Q: What chemical problem does this site pose?

A: The target, a small ubiquitin-like modifier from Monodopsidaceae, presents strands and loops rich in acidic side chains, with basic ones among them. A binder must replace the water around these groups with suitable partners. All structures and binding effects here come from evaluating computer models, not from measurement.

Q: The target sequence is: MKKTNPLYHSSSSTLANQARTMATVKTDTTATEPKSESITLRVKDQTGEETMFKVKKTTKMEKVFASYAGRKGVNVDSLRFLLDGQRIEKHQTSAELELEDEDQIDVMLEQLGGC

The starting antibody Fv is: VH: DVQLQESGPSLVKPSQTLSLTCSVTGDSDDVGQWSWIRKFPGNRLEYMGFVNSSGYTYYNPSLKSRISITRDTSKNQYYLDLNSVTTEDTATYYCANNTFEYWGQGTLVTVSA VL: DIVLTQSPATLSVTPGNSVSLSCRASQSIRKSLHWYQQKSHESPRLLIKYASQSLSGIPSRFSGSGSGTDFTLSINSVETEDFGMYFCQQTKRMLSTFGGGTKLEIK

Computed backbone of the complex, before any changes:
Amino acid sequence: MKKTNPLYHSSSSTLANQARTMATVKTDTTATEPKSESITLRVKDQTGEETMFKVKKTTKMEKVFASYAGRKGVNVDSLRFLLDGQRIEKHQTSAELELEDEDQIDVMLEQLGGC
Amino acid sequence: DVQLQESGPSLVKPSQTLSLTCSVTGDSDDVGQWSWIRKFPGNRLEYMGFVNSSGYTYYNPSLKSRISITRDTSKNQYYLDLNSVTTEDTATYYCANNTFEYWGQGTLVTVSA
Amino acid sequence: DIVLTQSPATLSVTPGNSVSLSCRASQSIRKSLHWYQQKSHESPRLLIKYASQSLSGIPSRFSGSGSGTDFTLSINSVETEDFGMYFCQQTKRMLSTFGGGTKLEIK
């Protein structure tokens, strides 16, 4: 896993007021291929709470899902993640989903009981 | 079902603060985020901002210096304050939930000397 | 800001005919586009979410299509209760924006 420095994103006071937990989802590519810019994803739950993740274009969503579930102390299989109302599959990459900086991903419970 | 109801003055003088309350009743799994939207004469809708269950707020940058959205969790009420109003703030004001499936009935606020 | 342009501004139709309403975004919003109906003295009513997803309680004659920048709301066999304003809304960005609306009126 390649460690990526957190990218400094928009200094908007509204974004700075969010109760965000910054997490870096890393891909490890040491010397073979330089990575393109990282982007920040906003994972928003049903209560409106956002958790931020920095990812690269090549990052598979399963890393984001696992990191989110680990941070919330829940089983990743109890969650579903949506982009624009459509379910995201764990093998899809940020590039395949055409994700952009500050894009919102919704997370919902598959089963009873959240956190 | 959830029901939303806006309340507050219908007439506000220029330079004053417009203050509105959104009261929420009923059962809703969708209780985490509440938005304010206004509709100007001529049917233009403008998103104003939201407050979520954690107290985080987001404001339309065009309103950022004048707007405040707050909540009282014990009363299930959500408040809009808009400072230093002008006649251009005359609009119908709505509150809505985070999926925009539920809207209040709207309250017309006229800003006039 | 993402600008949504709705056309036509006014659409006159005889009940029973079908119509299509257009919403165009200034940049791609993928499928994060929602359609509303608003009748006089009423609140907006969500008809279609995420470009094409139906909602419970909305008549099946309403349907949506599109992705990216070009979106369409279709009303198959317009009924008299359908006359009013129609708005599109994008939620791709935290700053949500609305189109200018299309007035659907009786011909």
């Amino acid at each position: 896993m390649k460690k990526t420095n957190p990218l400094y994103h928009s200094s908007s006071s509204t974004l700075a007021n969010q109760a965000r937990t910054m997490a870096t989802v890393k891909t490890d590519t040491t010397a073979t291929e330089p990575k393109s810019e990282s982007i920040t994803l906003r994972v928003k739950d049903q209560t409106g709470e956002e958790t931020m993740f920095k990812v690269k274009k090549t990052t598979k969503m399963e890393k984001v899902f696992a990191s989110y579930a680990g941070r919330k102390g829940v089983n990743v299989d109890s969650l579903r993640f949506l982009l624009d109302g459509q379910r995201i599959e764990k093998h899809q990459t940020s590039a395949e989903l055409e994700l952009e900086d500050e894009d919102q991903i919704d997370v919902m419970l598959e089963q009873l009981g959240g956190c | 079902d959830v029901q939303l109801q806006e309340s507050g003055p219908s007439l506000v003088k220029p330079s004053q603060t417009l203050s509105l309350t959104c009261s929420v009743t009923g059962d809703s799994d969708d209780v985490g985020q509440w938005s304010w939207i206004r509709k100007f004469p001529g049917n233009r809708l403008e998103y104003m901002g939201f407050v979520n269950s954690s107290g985080y707020t987001y404001y339309n940058p065009s309103l950022k210096s004048r707007i405040s959205i707050t909540r009282d969790t014990s009363k299930n009420q959500y408040y809009l304050d808009l400072n230093s109003v002008t006649t251009e703030d005359t609009a119908t004001y709505y509150c809505a939930n985070n999926t925009f499936e539920y809207w209040g009935q709207g309250t017309l606020v006229t800003v006039s000397a | 800001d993402i600008v949504l342009t709705q056309s036509p501004a006014t659409l006159s139709v005889t009940p029973g005919n079908s119509v299509s309403l257009s919403c165009r975004a200034s940049q791609s919003i993928r499928k994060s586009l929602h359609w509303y109906q608003q009748k006089s003295h009423e609140s907006p009513r969500l008809l279609i979410k995420y470009a094409s997803q139906s909602l419970s309680g909305i008549p099946s004659r309403f349907s949506g299509s599109g992705s990216g920048t070009d979106f369409t709301l279709s009303i198959n066999s317009v009924e008299t209760e359908d006359f009013g304003m129609y708005f599109c809304q994008q939620t791709k960005r935290m700053l949500s924006t609305f189109g200018g609306g299309t007035k659907l009126e009786i011909k």

How are residues identified?

A: HC and LC mark the binder's heavy and light variable domains. Numbering is sequential along each chain, and every mutant is made from, and compared with, the best design so far.

Q: Which way does predicted affinity move with methionine in place of HC Gly32?

A: Sharply downward. This CDR-H1 glycine only grazes the target's Gln46 and Thr47, yet the mutant has no reliable pose. The loop may need glycine's small size or flexibility.

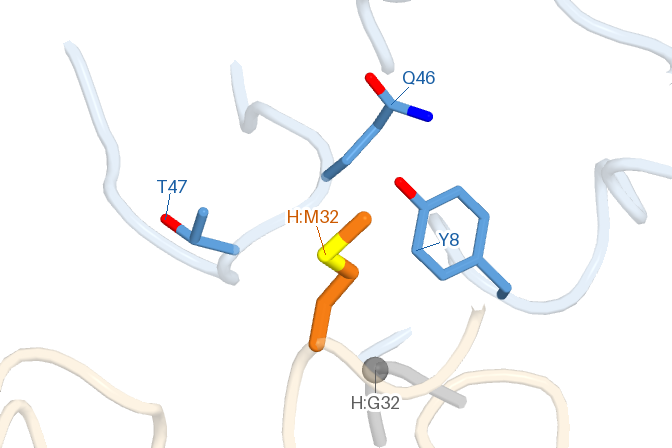
Methionine in place of HC Gly32 near the target's Gln46 and Thr47, with the old side chain gray, the new orange and target residues blue. These views use one predicted model apiece and draw its polar contacts as dashes; the description keeps to bonds found in a majority of the models.

Q: Assume aspartate replaces HC Gln33 and isoleucine replaces HC Asn98. Is binding predicted to drop?

A: Yes, steeply. Gln33 hydrogen-bonds to the target's Lys44, while Asn98 in CDR-H3 has no stable contact. Aspartate could in principle pair with lysine, but no dependable pose emerges, and the swaps' effects cannot be separated.

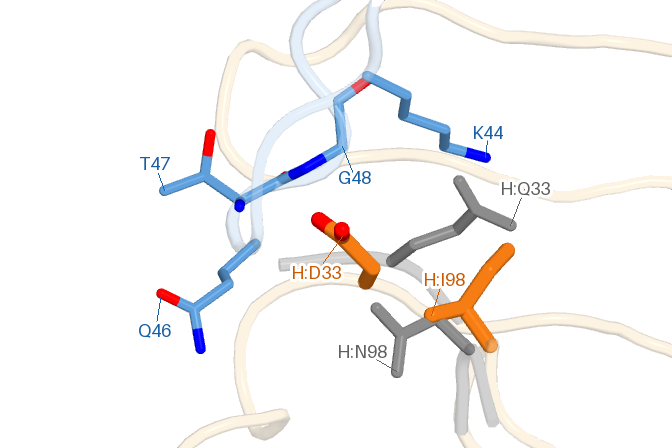
Aspartate at HC 33 and isoleucine at HC 98, overlaid on the earlier pose near the target's Lys44 and Gln46.

Q: Does leucine in place of HC Tyr59 hurt or help predicted binding?

A: It hurts. Neither residue at this CDR-H2 position holds the target steadily. The pose shifts, but the contacts leave the loss unexplained.

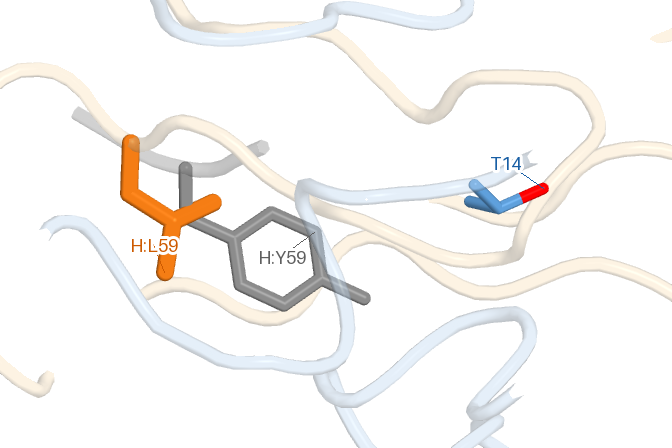
Leucine in place of HC Tyr59, with the target's Thr14.

Q: How does lysine in place of HC Tyr56 affect the modelled bound state?

A: It stabilises it, and the swap is kept. The CDR-H2 tyrosine brushes the target's Ala19 and Arg20; lysine makes no lasting contact, and the pose shifts. Positive charge may suit the acidic surface, though no specific pairing shows this.

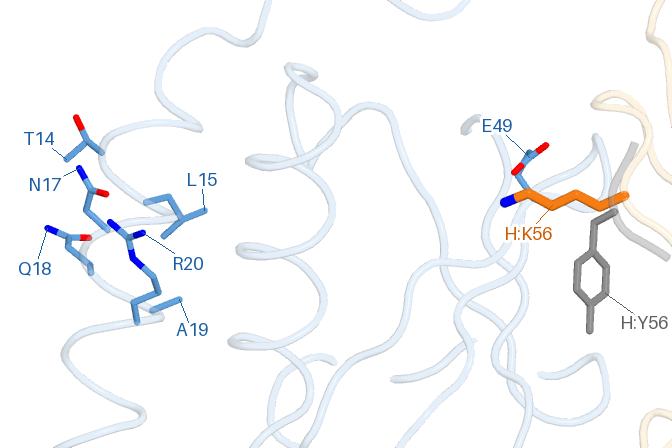
Lysine in place of HC Tyr56, with the target's Ala19, Arg20 and Glu49.

Q: What is the predicted outcome of valine in place of HC Asp29?

A: No meaningful shift, so aspartate stays. Neither residue engages the target from this CDR-H1 position. HC Asn52 stops packing against the target's Gly48, at little apparent cost.

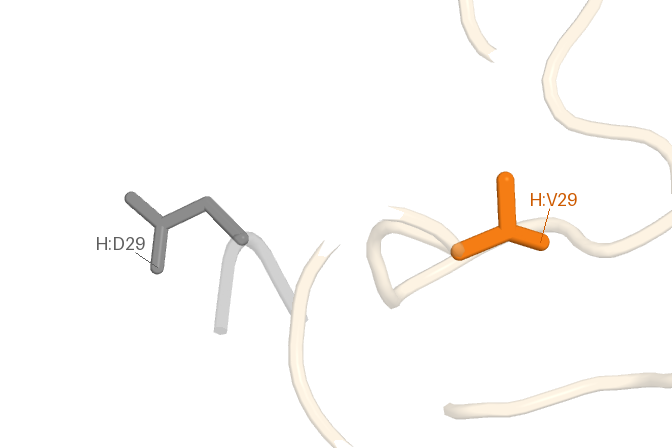
Valine in place of HC Asp29, with no target residue close enough to draw.

Q: Weaker or stronger in the model: aspartate in place of HC Ser53, with histidine in place of LC Ser32?

A: Much weaker. Ser53 nestles against the target's Thr47, hydrogen-bonding to its backbone and side chain, and Ser32 hydrogen-bonds to the target's Asp84. The mutant finds no convincing pose. Either larger residue could disrupt a close polar fit.

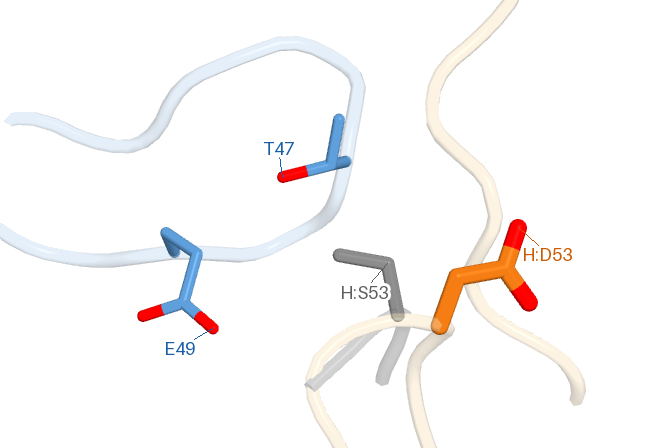
Aspartate in place of HC Ser53, overlaid on the earlier pose beside the target's Thr47 and Glu49.

Q: Where does predicted affinity go with histidine in place of LC Arg30 and arginine in place of LC Lys31?

A: Far downward. In CDR-L1, Arg30 lies against the target's Leu83 and Asp84 and forms salt bridges with Asp84 and Asp103; Lys31 just skims Asp84. The mutant's pose is uncertain. Shorter, mostly neutral histidine probably cannot replace those bridges, although either swap may contribute.

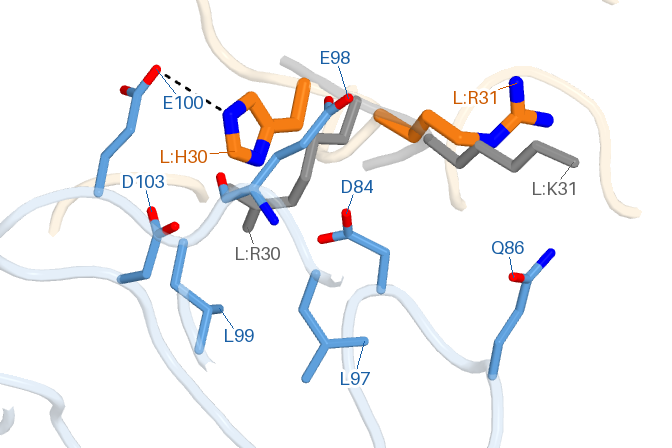
Histidine at LC 30 and arginine at LC 31, near the target's Asp84, Gln86 and Asp103.

Q: Suppose phenylalanine replaces HC Asn98. Is binding predicted to fall?

A: Yes. Asparagine lightly touches the target's Gln46, whereas the ring rests against the target's Lys44. That added packing may not repay putting a bulky, nonpolar group in polar surroundings.

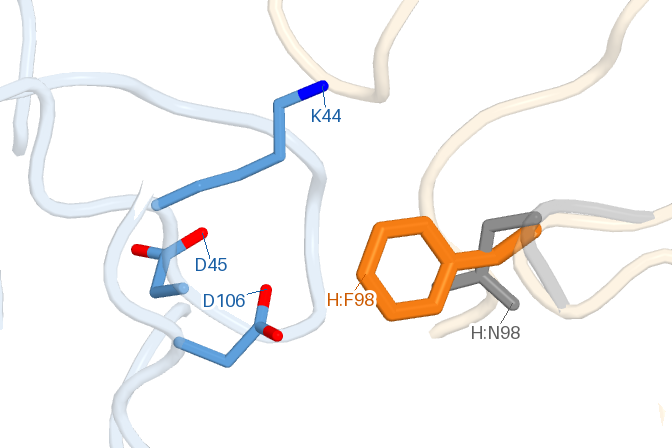
Phenylalanine in place of HC Asn98, near the target's Lys44, Asp45 and Asp106.

Q: Do leucine in place of HC Phe50 and tyrosine in place of LC Arg30 hurt or help predicted binding?

A: They hurt badly. Phe50 in CDR-H2 scarcely meets the target's Lys44, while Arg30 bridges two aspartates, which neutral tyrosine cannot do. No trustworthy pose remains. The lost charge is a plausible cause, but this pair does not isolate it.

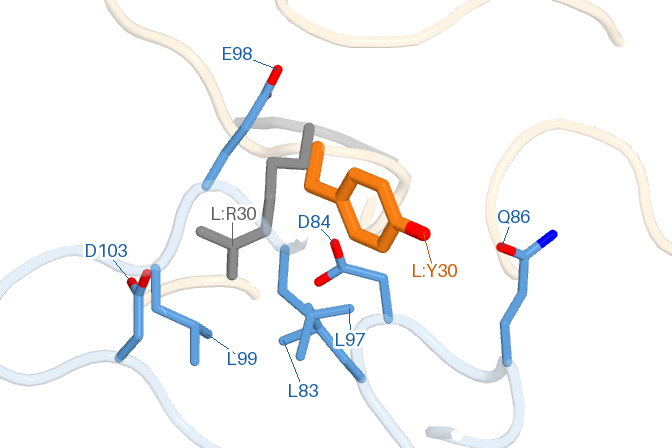
Tyrosine in place of LC Arg30, overlaid on the earlier pose near the target's Leu83, Asp84 and Asp103.

Q: What does leucine in place of LC Arg30 do to the modelled bound state?

A: It greatly destabilises it, leaving no settled pose. Leucine might pack against the target's Leu83 but offers Asp84 and Asp103 no countercharge. This single swap suggests that arginine's charge and reach matter, which fits the histidine and tyrosine mutants too.

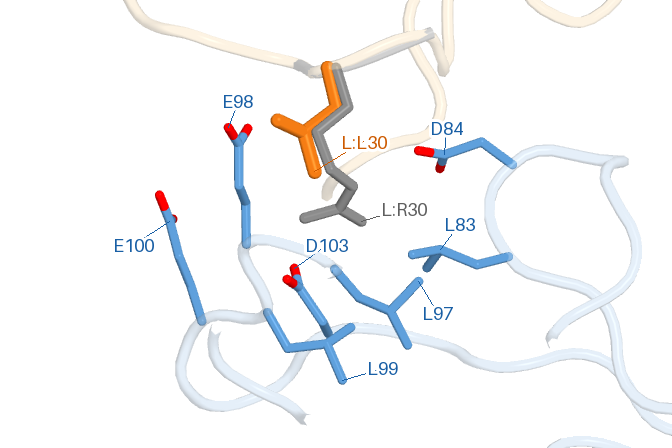
Leucine in place of LC Arg30, overlaid on the earlier pose near the target's Leu83, Asp84 and Asp103.

Q: What outcome is predicted for glutamate in place of HC Asp30 with alanine in place of LC Tyr50?

A: A large reduction. Asp30 has no regular partner, but Tyr50 in CDR-L2 covers the target's Asp84 and Gly85. The mutant cannot be placed with confidence. Losing the ring seems the likelier cause, though both swaps are present.

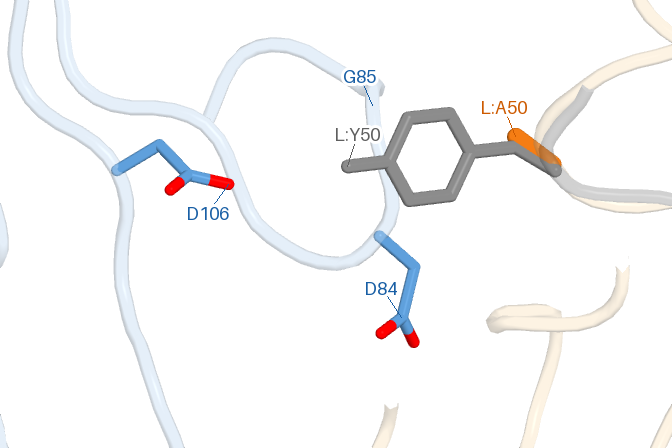
Alanine in place of LC Tyr50, overlaid on the earlier pose beside the target's Asp84 and Gly85.

Q: Is the binder predicted to be weaker or stronger with aspartate in place of HC Phe50?

A: Neither, so phenylalanine stays. Its glancing contact with the target's Lys44 disappears, and aspartate forms no salt bridge there. The pose shifts and LC Arg93 loses its bridge to the target's Asp103, with little net effect.

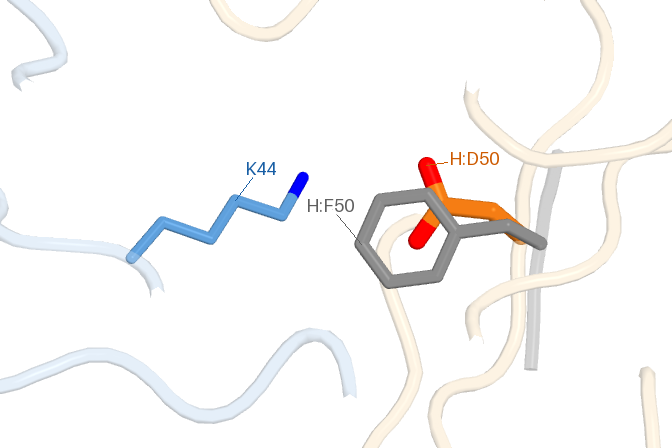
Aspartate in place of HC Phe50, with the target's Lys44.

Q: Which way does predicted affinity move with threonine in place of HC Ser28 and arginine in place of LC Lys92?

A: Upward, and both are kept. Neither residue at HC 28 has a steady contact. In CDR-L3, arginine retains lysine's salt bridges to the target's Glu100 and Asp103 and adds a hydrogen bond to the Glu98 backbone. The pose shifts, and LC Arg93 releases the target's Asp101 backbone. Arginine's extra hydrogen-bond donors may explain the gain, but neither swap is tested alone.

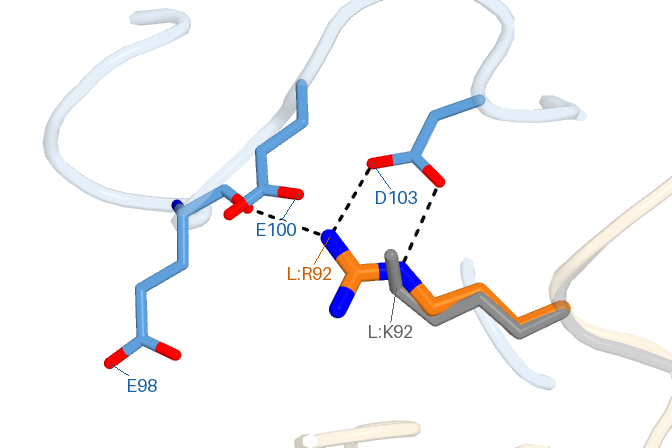
Arginine in place of LC Lys92, with the target's Glu98, Glu100 and Asp103.

Q: Assume threonine replaces LC Tyr50. Is binding predicted to drop?

A: Yes, heavily. The packing on the target's Asp84 and Gly85 vanishes and the pose shifts. HC Gln33 and Asn52 lose their holds on the target's Lys44 and Gly48, and new HC hydrogen bonds involving backbone atoms do not compensate. The broad ring apparently helps seat the whole Fv.

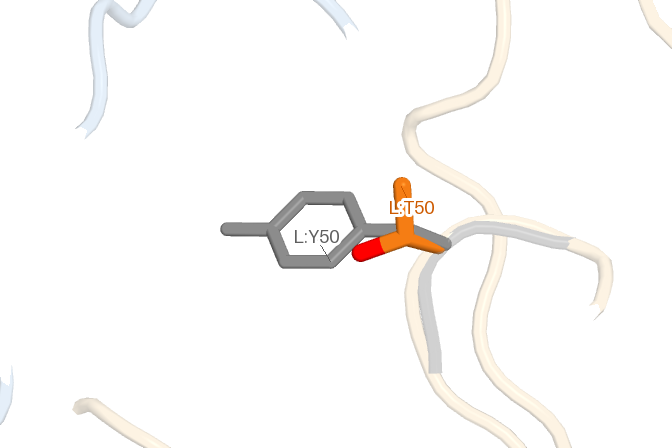
Threonine in place of LC Tyr50, with no target residue close enough to draw.

Q: Does arginine in place of LC Met94 hurt or help predicted binding?

A: It helps, and is carried forward. This CDR-L3 methionine lies against the target's Arg42. In a shifted pose, arginine preserves that packing and adds a salt bridge to the target's Glu50, which seems to outweigh having two positive charges close together.

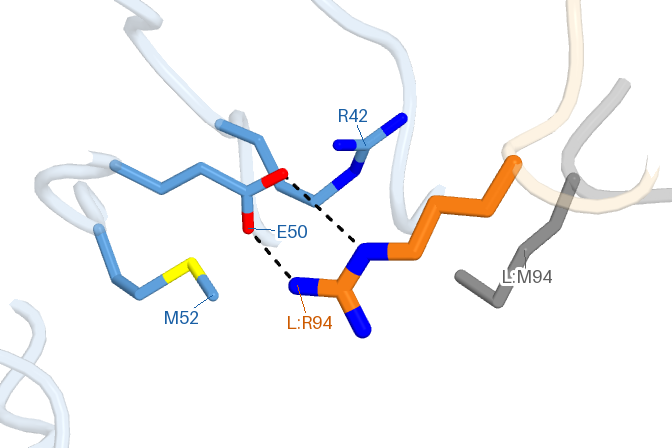
Arginine in place of LC Met94, with the target's Arg42, Glu50 and Met52.

Q: How do alanine in place of HC Gly26 and aspartate in place of LC Tyr50 affect the modelled bound state?

A: They strongly destabilise it. HC 26 has no stable contact either way. Aspartate loses tyrosine's packing on the target's Asp84 and Gly85, and the Fv adopts a different pose. Ring loss fits the other Tyr50 mutants, and Asp84 may repel the new charge, but a contribution from alanine remains possible.

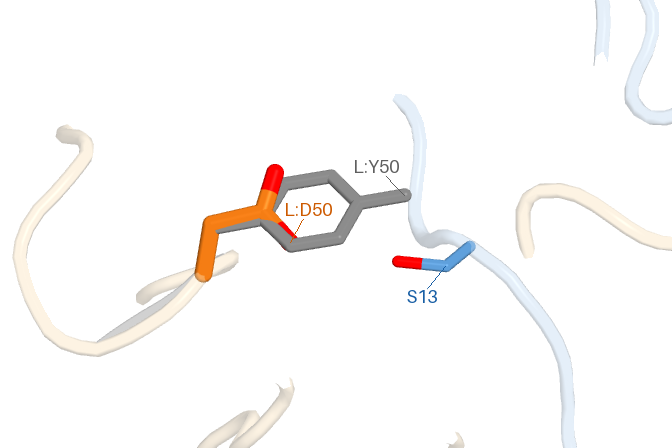
Aspartate in place of LC Tyr50, with the target's Ser13.

Q: What is the predicted outcome of histidine in place of LC Lys31?

A: No appreciable change, so lysine stays. Lysine grazes the target's Asp84 and Gln86; histidine packs against Asp84 and gains a backbone-mediated hydrogen bond to it. The pose shifts, and LC Arg30 and Arg92 lose hydrogen bonds to the target's Glu98 backbone, perhaps cancelling the benefit.

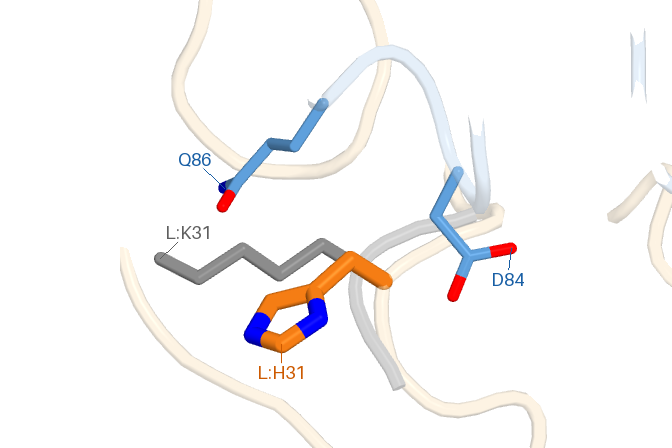
Histidine in place of LC Lys31, with the target's Asp84 and Gln86.

Q: Which design comes out best overall?

A: The one with HC Thr28, HC Lys56, LC Arg92 and LC Arg94. It is predicted to bind far better than the start, through a confidently modelled interface.

Its sequence is: VH: DVQLQESGPSLVKPSQTLSLTCSVTGDTDDVGQWSWIRKFPGNRLEYMGFVNSSGKTYYNPSLKSRISITRDTSKNQYYLDLNSVTTEDTATYYCANNTFEYWGQGTLVTVSA VL: DIVLTQSPATLSVTPGNSVSLSCRASQSIRKSLHWYQQKSHESPRLLIKYASQSLSGIPSRFSGSGSGTDFTLSINSVETEDFGMYFCQQTRRRLSTFGGGTKLEIK

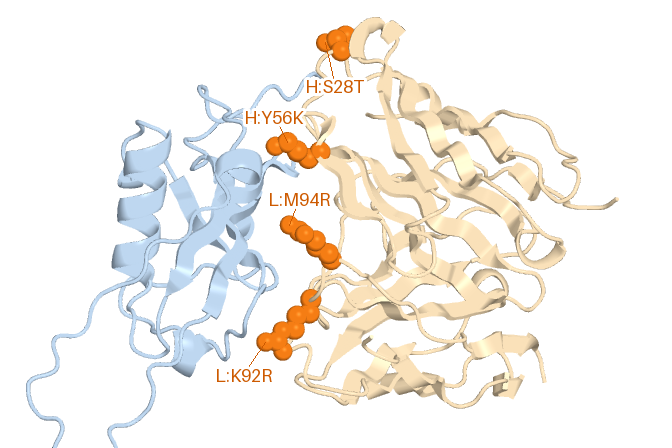
The whole final complex, with the target pale blue, the binder pale orange and side chains that differ from the start as orange spheres.

Q: What does this target want from a binder?

A: The predictions favor long, positive LC side chains: Arg30 for the target's Asp84 and Asp103, Arg92 and Arg93 for Glu100 and Asp103, and Arg94 for Glu50. They also favor the LC Tyr50 ring over the target's Asp84 and Gly85, with LC Gln53 hydrogen-bonding to the Gly85 backbone.

The HC contributes neutral hydrogen bonders: Gln33 for the target's Lys44, Asn52 for Gly48, Ser53 for Thr47 and Ser54 for Glu49. Lysine is preferred to tyrosine at HC 56, despite lacking a steady partner.

The models argue against removing the charge at LC 30 or the ring at LC 50, adding bulk at HC 32 or 98, and putting leucine at HC 59. An extra contact is no guarantee of better predicted binding, so judge each swap by its effect on the whole interface.